Substitutions in a minibinder against a nuclear transport factor 2 family protein

The target was a nuclear transport factor 2 family protein from Cytophagales.

Target sequence: MTKITIKPDCGNAPKKTFIRDFNVAFAEGNAAFILDHVDENIRWCIYGDFDVSGKQSFKKGIDKMLAYPSPKELIIDSIVTHGSEAAANGLMVMEDTTFAFCDIYKFRSAGSRVLLDLKSFVVKV

Starting minibinder sequence: SPLTEEEEERLLAEAYRRYFFGQEFETIEEAARAVLKYLIENGASPEFVERFVEDFAVLYPEVSRSTLEEFVEEFRREEEAR

This is the structural model for those sequences.
Amino acid sequence: MTKITIKPDCGNAPKKTFIRDFNVAFAEGNAAFILDHVDENIRWCIYGDFDVSGKQSFKKGIDKMLAYPSPKELIIDSIVTHGSEAAANGLMVMEDTTFAFCDIYKFRSAGSRVLLDLKSFVVKV
Amino acid sequence: SPLTEEEEERLLAEAYRRYFFGQEFETIEEAARAVLKYLIENGASPEFVERFVEDFAVLYPEVSRSTLEEFVEEFRREEEAR
């Protein structure tokens, strides 16, 4: 079971709460939640890995990412939001290794929970 | 006996864990080769392997489809010779 740690500075605004839930869904392998909140033309770029467009290709990327073992701990350090855009960073603590991540989100609109674009930066630390 | 779809999916997940998470290979092509070898040696059906090749080409277009197909042919011949 993954331990979830949300740093106090993340806040509780609705879009920040959604981004929190979105990251938790990745850590817990909840593909259905993730897929329910992306546009049919979603673009997902993990720099150094893949850059795909469309929900079918996005699902293939999700399946690959969820093949990794669930982390022992997901730490969400900061979440910032502005209009239809957001960023979140944190750590995924695995058994023998830790990955630092930063994700940039673009939504359909400021009030939307539907993601149009996700850019991910993941580094082994 | 033939693997179920669920068993094939678990086999693929294990291959990804070994060869992408572990980062034992320096190139995506080398990782693809290792995944295909693992799938074929552990009984993944030709149809499942074909779907993997199609999906992999979507995620990693820098590795040519023909290269992946050559790996599949190599490992199929090895399995037939065992």
């Amino acid at each position: 079971m993954t331990k979830i740690t949300i740093k106090p500075d993340c806040g509780n605004a609705p879009k920040k709460t959604f981004i929190r839930d979105f990251n938790v869904a990745f850590a817990e392998g909840n593909a259905a939640f993730i897929l329910d909140h992306v546009d049919e033309n979603i673009r997902w770029c993990i720099y150094g890995d893949f850059d795909v467009s469309g929900k079918q290709s996005f699902k293939k990327g999700i399946d690959k990412m969820l093949a990794y073992p669930s982390p022992k701990e997901l730490i969400i350090d900061s979440i910032v939001t502005h209009g239809s855009e957001a960023a979140a960073n944190g750590l995924m603590v695995m058994e023998d290794t830790t990955f630092a991540f930063c994700d940039i989100y673009k939504f359909r609109s400021a009030g939307s929970r539907v993601l149009l674009d996700l850019k991910s930066f993941v580094v082994k630390v | 006996s033939p693997l179920t779809e669920e068993e094939e999916e678990r086999l693929l997940a294990e291959a990804y864990r070994r060869y992408f998470f572990g980062q034992e290979f320096e190139t995506i092509e080398e990782a693809a080769r290792a995944v295909l070898k693992y799938l074929i040696e552990n009984g993944a059906s030709p149809e499942f392997v074909e779907r993997f090749v199609e999906d992999f080409a979507v995620l990693y277009p820098e590795v040519s489809r023909s290269t992946l197909e050559e790996f599949v042919e190599e490992f199929r011949r090895e399995e037939e010779a065992r």

All structures and outcomes described here came from model predictions, and none was measured in an experiment.

Candidate 1 carried L59->W in helix 3 of the binder, where the leucine lay against target F50 and K60. Predicted binding affinity declined relative to the starting design. The model could not place the variant on the target with confidence, so there were no new contacts to read. The indole may have been too bulky for the space the leucine filled. The starting design remained the running best.

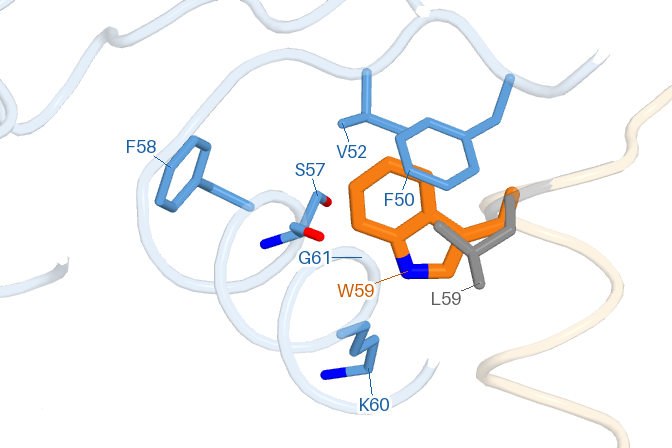
L59->W overlaid on the earlier design's pose near target F50, K60 and G61, with the old side chain in gray, the new one in orange and target residues in blue. Dashes in these pictures mark polar contacts in a single prediction; a bond that most other predictions lack is treated as absent in the text.

Candidate 2 made the substitution D55->W, also in helix 3. The aspartate had rested against target K60 and formed a salt bridge with it. The substitution compromised predicted affinity for the target, and no reliable binding arrangement emerged. Tryptophan both removed a charge and added a large ring beside the lysine, and this candidate could not separate the two effects. It was not kept.

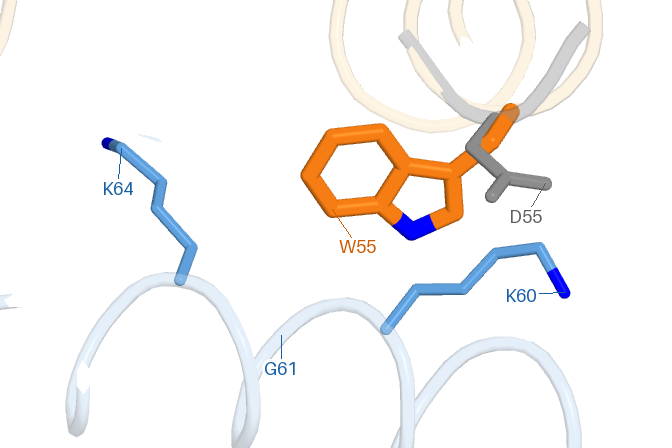
D55->W overlaid on the earlier design's pose, with target K60, G61 and K64.

Candidate 3 introduced I28->K in helix 2, where the isoleucine had no persistent contact with the target. The model suggested that this enhanced recognition of the target. The lysine formed a hydrogen bond to the backbone of target G48, while binder R17 lost its contact with target P69 and binder F20 lost its contact with target Y68. A long side chain ending in an amine can reach a backbone carbonyl and donate a hydrogen bond, which isoleucine cannot do, and this probably outweighed the losses. The candidate became the running best, and K28 was carried forward.

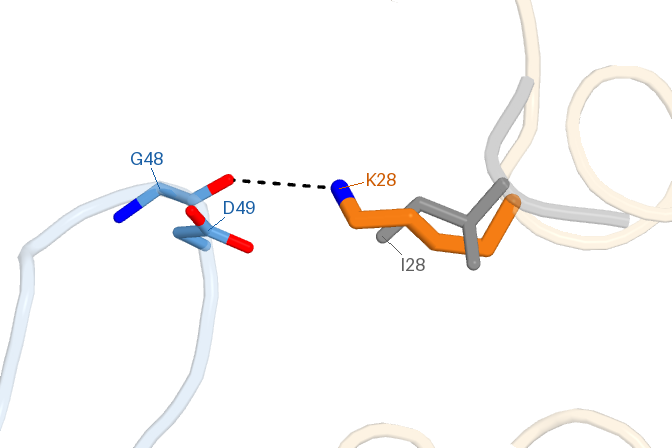
I28->K beside target G48 and D49.

Candidate 4 tested R17->Y in helix 1. In the running best, the arginine only grazed target D96. For this variant, predicted affinity held about steady. The tyrosine settled against target P69, a common pairing for an aromatic ring, but it seemed only to exchange one marginal contact for another. R17 was retained.

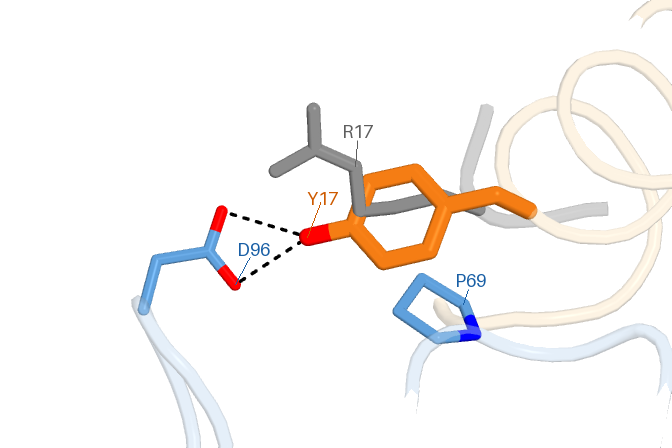
R17->Y with target P69 and D96.

Candidate 5 combined D55->N with Y60->L. Binder D55 had its salt bridge to target K60. Binder Y60, in the loop after helix 3, hydrogen-bonded to target D49 and K64 and lay against both of them and F50. Together the substitutions severely compromised predicted affinity, and the model found no dependable placement for the binder. Asparagine removed the charge, and leucine removed both the ring and its hydroxyl, so the loss could not be assigned to either from this candidate alone. Neither was kept.

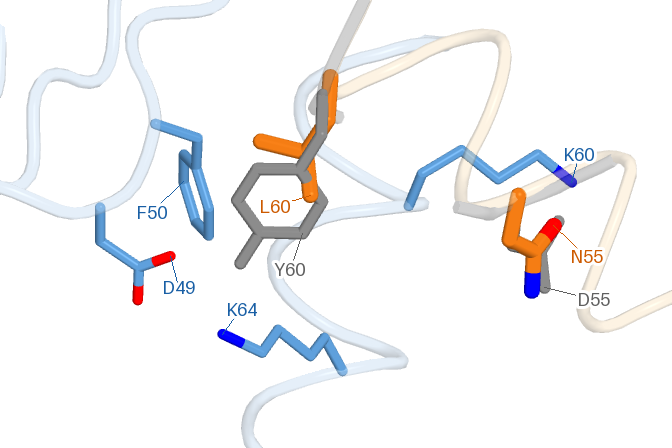
D55->N and Y60->L overlaid on the earlier design's pose, with target D49, F50, K60 and K64.

Candidate 6 carried A13->V in helix 1, where the alanine touched target P69. The model suggested that this hindered recognition of the target. The valine contacted target A67 instead. Its branched side chain may have been too wide for the close approach of helix 1 to this stretch of the target, and valine also suits a helix less well than alanine does. The running best was unchanged.

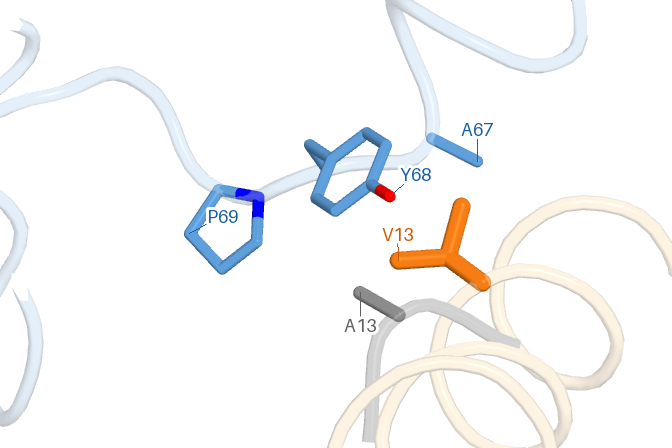
A13->V facing target A67, Y68 and P69.

Candidate 7 made the substitution V58->L in helix 3. The valine sat against target S57 and K60. Predicted binding affinity stayed about the same. The leucine touched target Q56 in place of those residues, which suggested that this position had some room and could accept either aliphatic side chain against a polar part of the target helix. V58 stayed in the design.

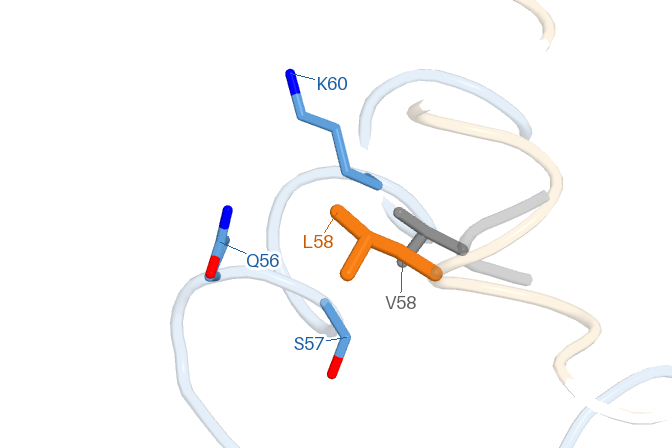
V58->L with target Q56, S57 and K60.

Candidate 8 introduced K28->V, replacing the lysine that hydrogen-bonded to the backbone of target G48. The substitution weakened predicted affinity for the target. Valine made no lasting contact, although binder A13 picked up a contact with target A67. Like the original isoleucine, valine was short, branched and nonpolar, and both did worse than lysine. This supported the inference that position 28 benefited from reach and a hydrogen-bond donor. K28 was retained.

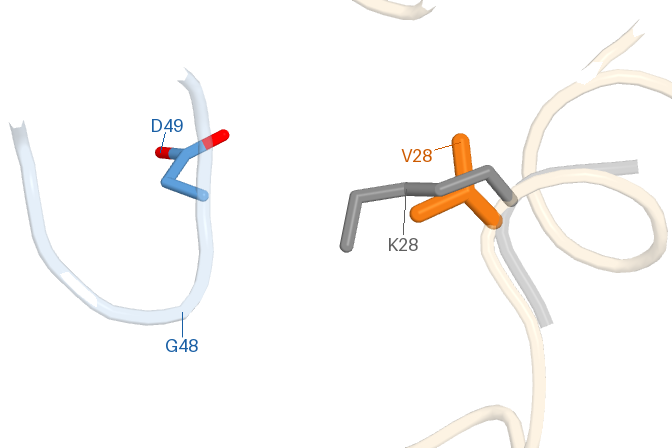
K28->V near target G48 and D49.

Candidate 9 applied L59->W to the running best that contained K28. Here the leucine nestled among target F50, K60, G61 and K64. The model suggested that the substitution greatly hindered recognition, and it gave no trustworthy arrangement of the complex. Target G61 has no side chain and probably left a shallow hollow in its helix that leucine could fill but tryptophan overfilled. The candidate was set aside.

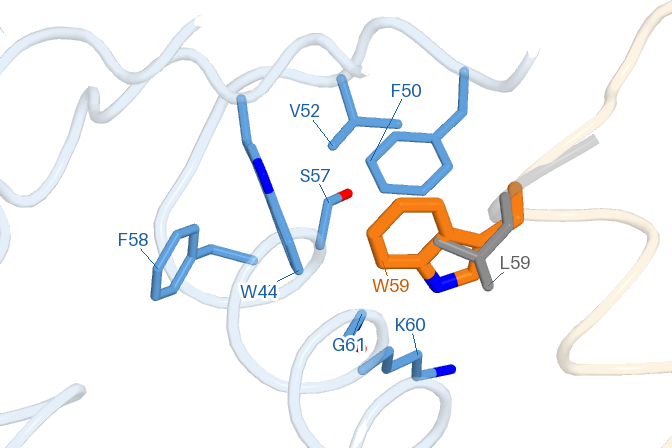
L59->W with surrounding target residues including F50, V52, K60 and G61.

Candidate 10 tested Y60->D, replacing the loop tyrosine that hydrogen-bonded to target D49 and K64 and leaned on F50. For this variant, predicted affinity declined sharply, and the binder's position on the target became uncertain. Aspartate might in principle have paired with target K64, but it was much shorter than tyrosine, offered no ring to F50 and brought a negative charge toward D49. Y60 was kept.

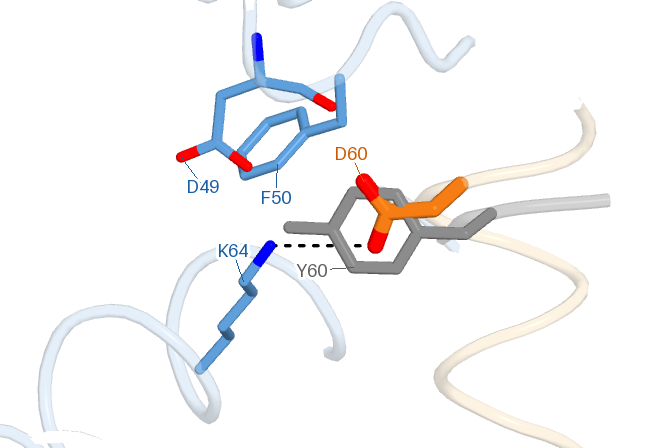
Y60->D with target D49, F50 and K64.

Candidate 11 carried L59->M at the site bounded by target F50, K60, G61 and K64. The substitution heavily compromised predicted affinity, and the model did not settle on a credible complex. Methionine is hydrophobic and close to leucine in volume, so excess bulk could not account for every result at this position. The site seemed to depend on the compact, branched shape of leucine, though there were no contacts to confirm this. The running best stood.

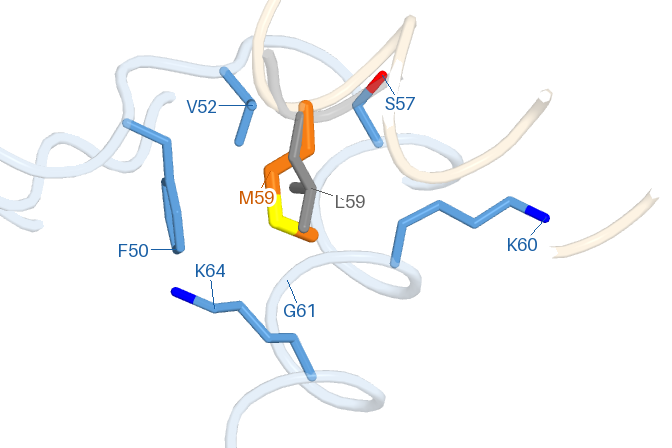
L59->M among target F50, K60, G61 and K64.

Candidate 12 combined F21->I in helix 1 with V53->I in helix 3. The phenylalanine touched target F99, and the valine had no stable contact with the target. The model suggested that the pair greatly enhanced recognition. I21 fitted against target Y68, T97 and F99, and its backbone formed a hydrogen bond with target K124. Binder R17 regained its contact with target P69, as did binder F20 with target Y68, while I53 stayed clear of the target.

The smaller side chain at position 21 may have let the end of helix 1 sit closer to this largely aromatic patch. However, I53 could have helped by changing the packing within the binder, and neither substitution was tested alone. Both were carried forward in the new running best.

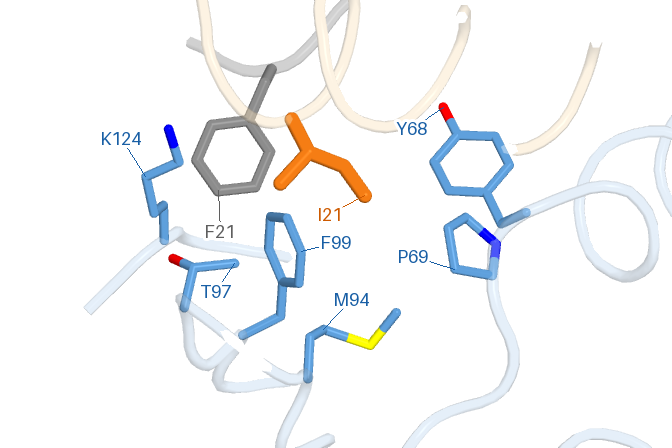
F21->I with target Y68, T97, F99 and K124.

Candidate 13 made the substitution L59->Y, again replacing the leucine held by target F50, K60, G61 and K64. Predicted binding affinity fell steeply. The tyrosine lay against target F50, V52, S57 and G61 and hydrogen-bonded to the backbone of S57 and G61, and binder K28 gained a salt bridge with target D49. Elsewhere, binder R17 lost a salt bridge with target D96, and binder I21 lost both its contact with F99 and its backbone hydrogen bond to K124. Accommodating the longer ring probably shifted the binder, so that local gains came at the expense of the helix 1 contacts. L59 was retained.

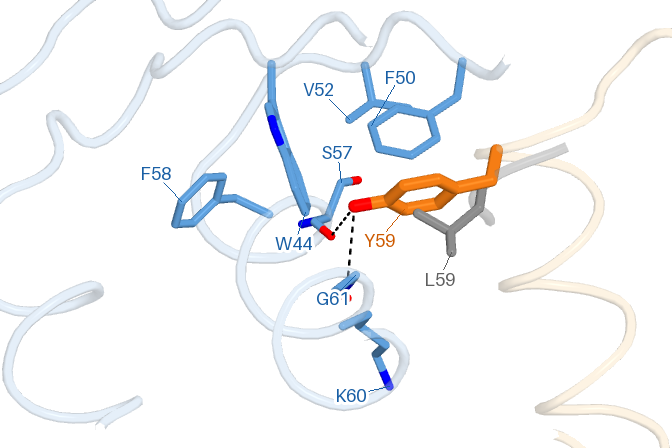
L59->Y with target residues including F50, V52, S57 and G61.

Candidate 14 paired E5->P with A13->S, both in helix 1. The glutamate had no regular contact with the target, and the alanine touched target P69. The substitutions left predicted affinity essentially intact. P5 made no steady contact either, and S13 formed a hydrogen bond to the backbone of target A67. Serine was presumably small enough to fit where valine had been unfavorable, and proline is often tolerated in the first turn of a helix, although their separate effects were unknown. Neither was carried forward.

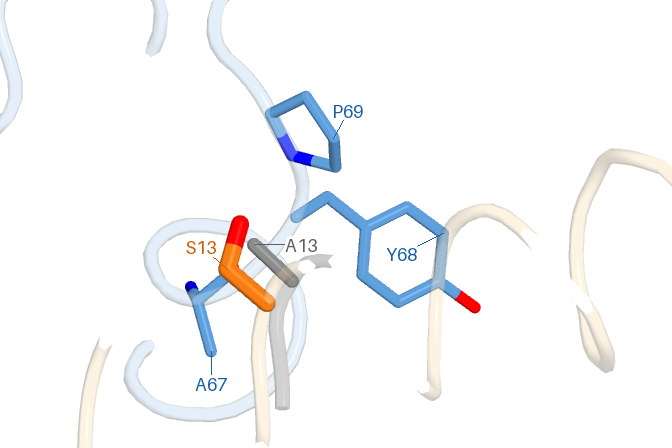
A13->S with target A67, Y68 and P69.

Candidate 15 introduced Y60->R in place of the tyrosine that spanned target D49, F50 and K64. The model suggested that this strongly hindered recognition, and it could not position the binder reliably. Arginine had the length and charge to pair with target D49, but it would also have placed a positive charge beside K64. With both charges disfavored at position 60, a neutral aromatic side chain appeared better suited to lie between an acid and a base. The running best did not change.

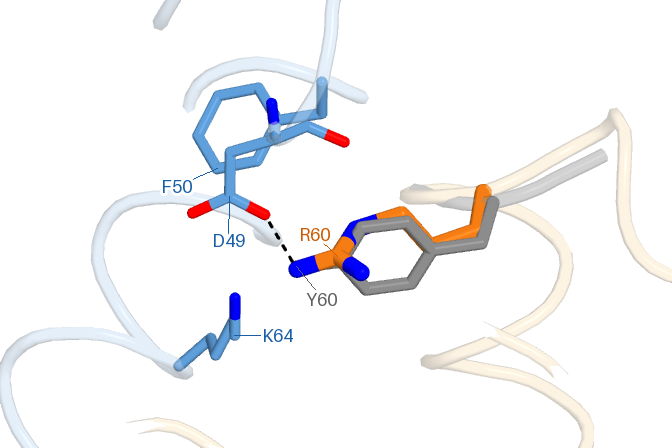
Y60->R with target D49, F50 and K64.

Candidate 16 tested D55->G, removing the helix 3 side chain that formed a salt bridge with target K60. For this variant, predicted affinity improved. The glycine only brushed K60, and binder L12 gained a contact with target A67. The contacts did not fully explain the gain, especially as glycine usually destabilizes a helix. One possibility was that extra room at position 55 let the binder settle more favorably, which would also fit the decline with tryptophan. The D55 salt bridge was evidently dispensable in this design, and G55 was carried forward in the new running best.

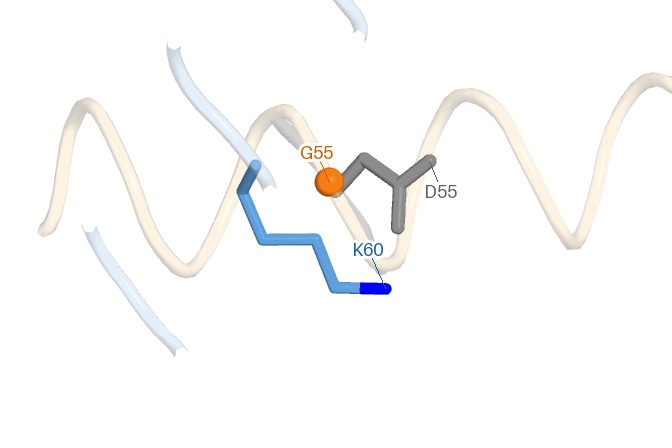
D55->G beside target K60.

Candidate 17 carried Y60->S, replacing the tyrosine that hydrogen-bonded to target D49 and K64 and rested on F50. The substitution greatly reduced predicted affinity and left the binding arrangement unresolved. Serine kept a hydroxyl but held it close to the backbone, probably out of reach of those partners, and had no ring to cover F50. It was not kept.

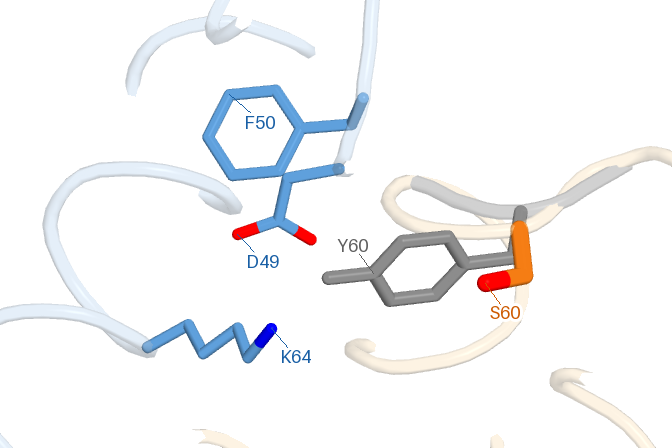
Y60->S overlaid on the earlier design's pose, with target D49, F50 and K64.

The best design overall was candidate 16, which differed from the start by F21->I, I28->K, V53->I and D55->G. It was predicted to bind far better than the starting design, and its interface was modelled with confidence.

Final minibinder sequence: SPLTEEEEERLLAEAYRRYFIGQEFETKEEAARAVLKYLIENGASPEFVERFIEGFAVLYPEVSRSTLEEFVEEFRREEEAR

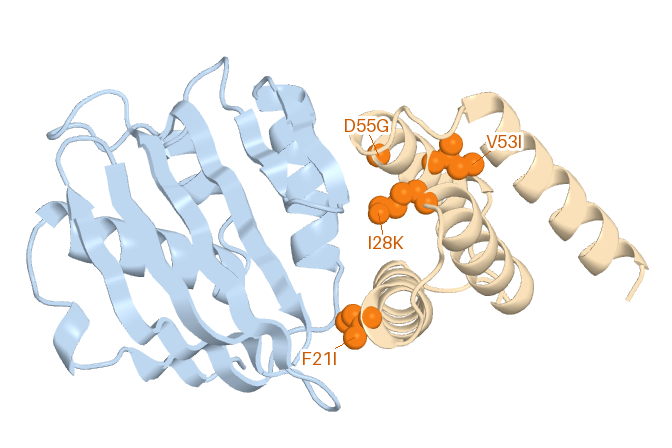
The whole final complex, with the target in pale blue, the binder in pale orange and the side chains that differ from the start as orange spheres.

Against this target, the predictions favored an interface anchored by binder L59 and Y60. Position 59 called for leucine against target F50, K60, G61 and K64, with tryptophan, tyrosine and methionine all disfavored. Position 60 called for tyrosine, whose ring and hydroxyl could together engage target D49, F50 and K64. Aspartate, arginine and serine were strongly disfavored there, as was leucine in the one pairing tested.

Along helix 1, the favored design placed binder L12 against target A67, a small residue at position 13 near P69, and the aromatic Y16 and F20 against K64 and Y68, though positions 12, 16 and 20 were never varied. Isoleucine at position 21, introduced together with I53, reached target Y68, T97 and F99 and left its backbone able to bond with K124. Position 28 favored lysine, which could reach the backbone of target G48. Position 55 favored glycine, while binder E54 supplied a salt bridge to target K60 in the final design. Positions 17 and 58 each tolerated the one alternative tried. The predictions argued against added bulk at positions 13, 55 and 59, short nonpolar side chains at position 28, and new local hydrogen bonds that came at the cost of contacts across the rest of the interface.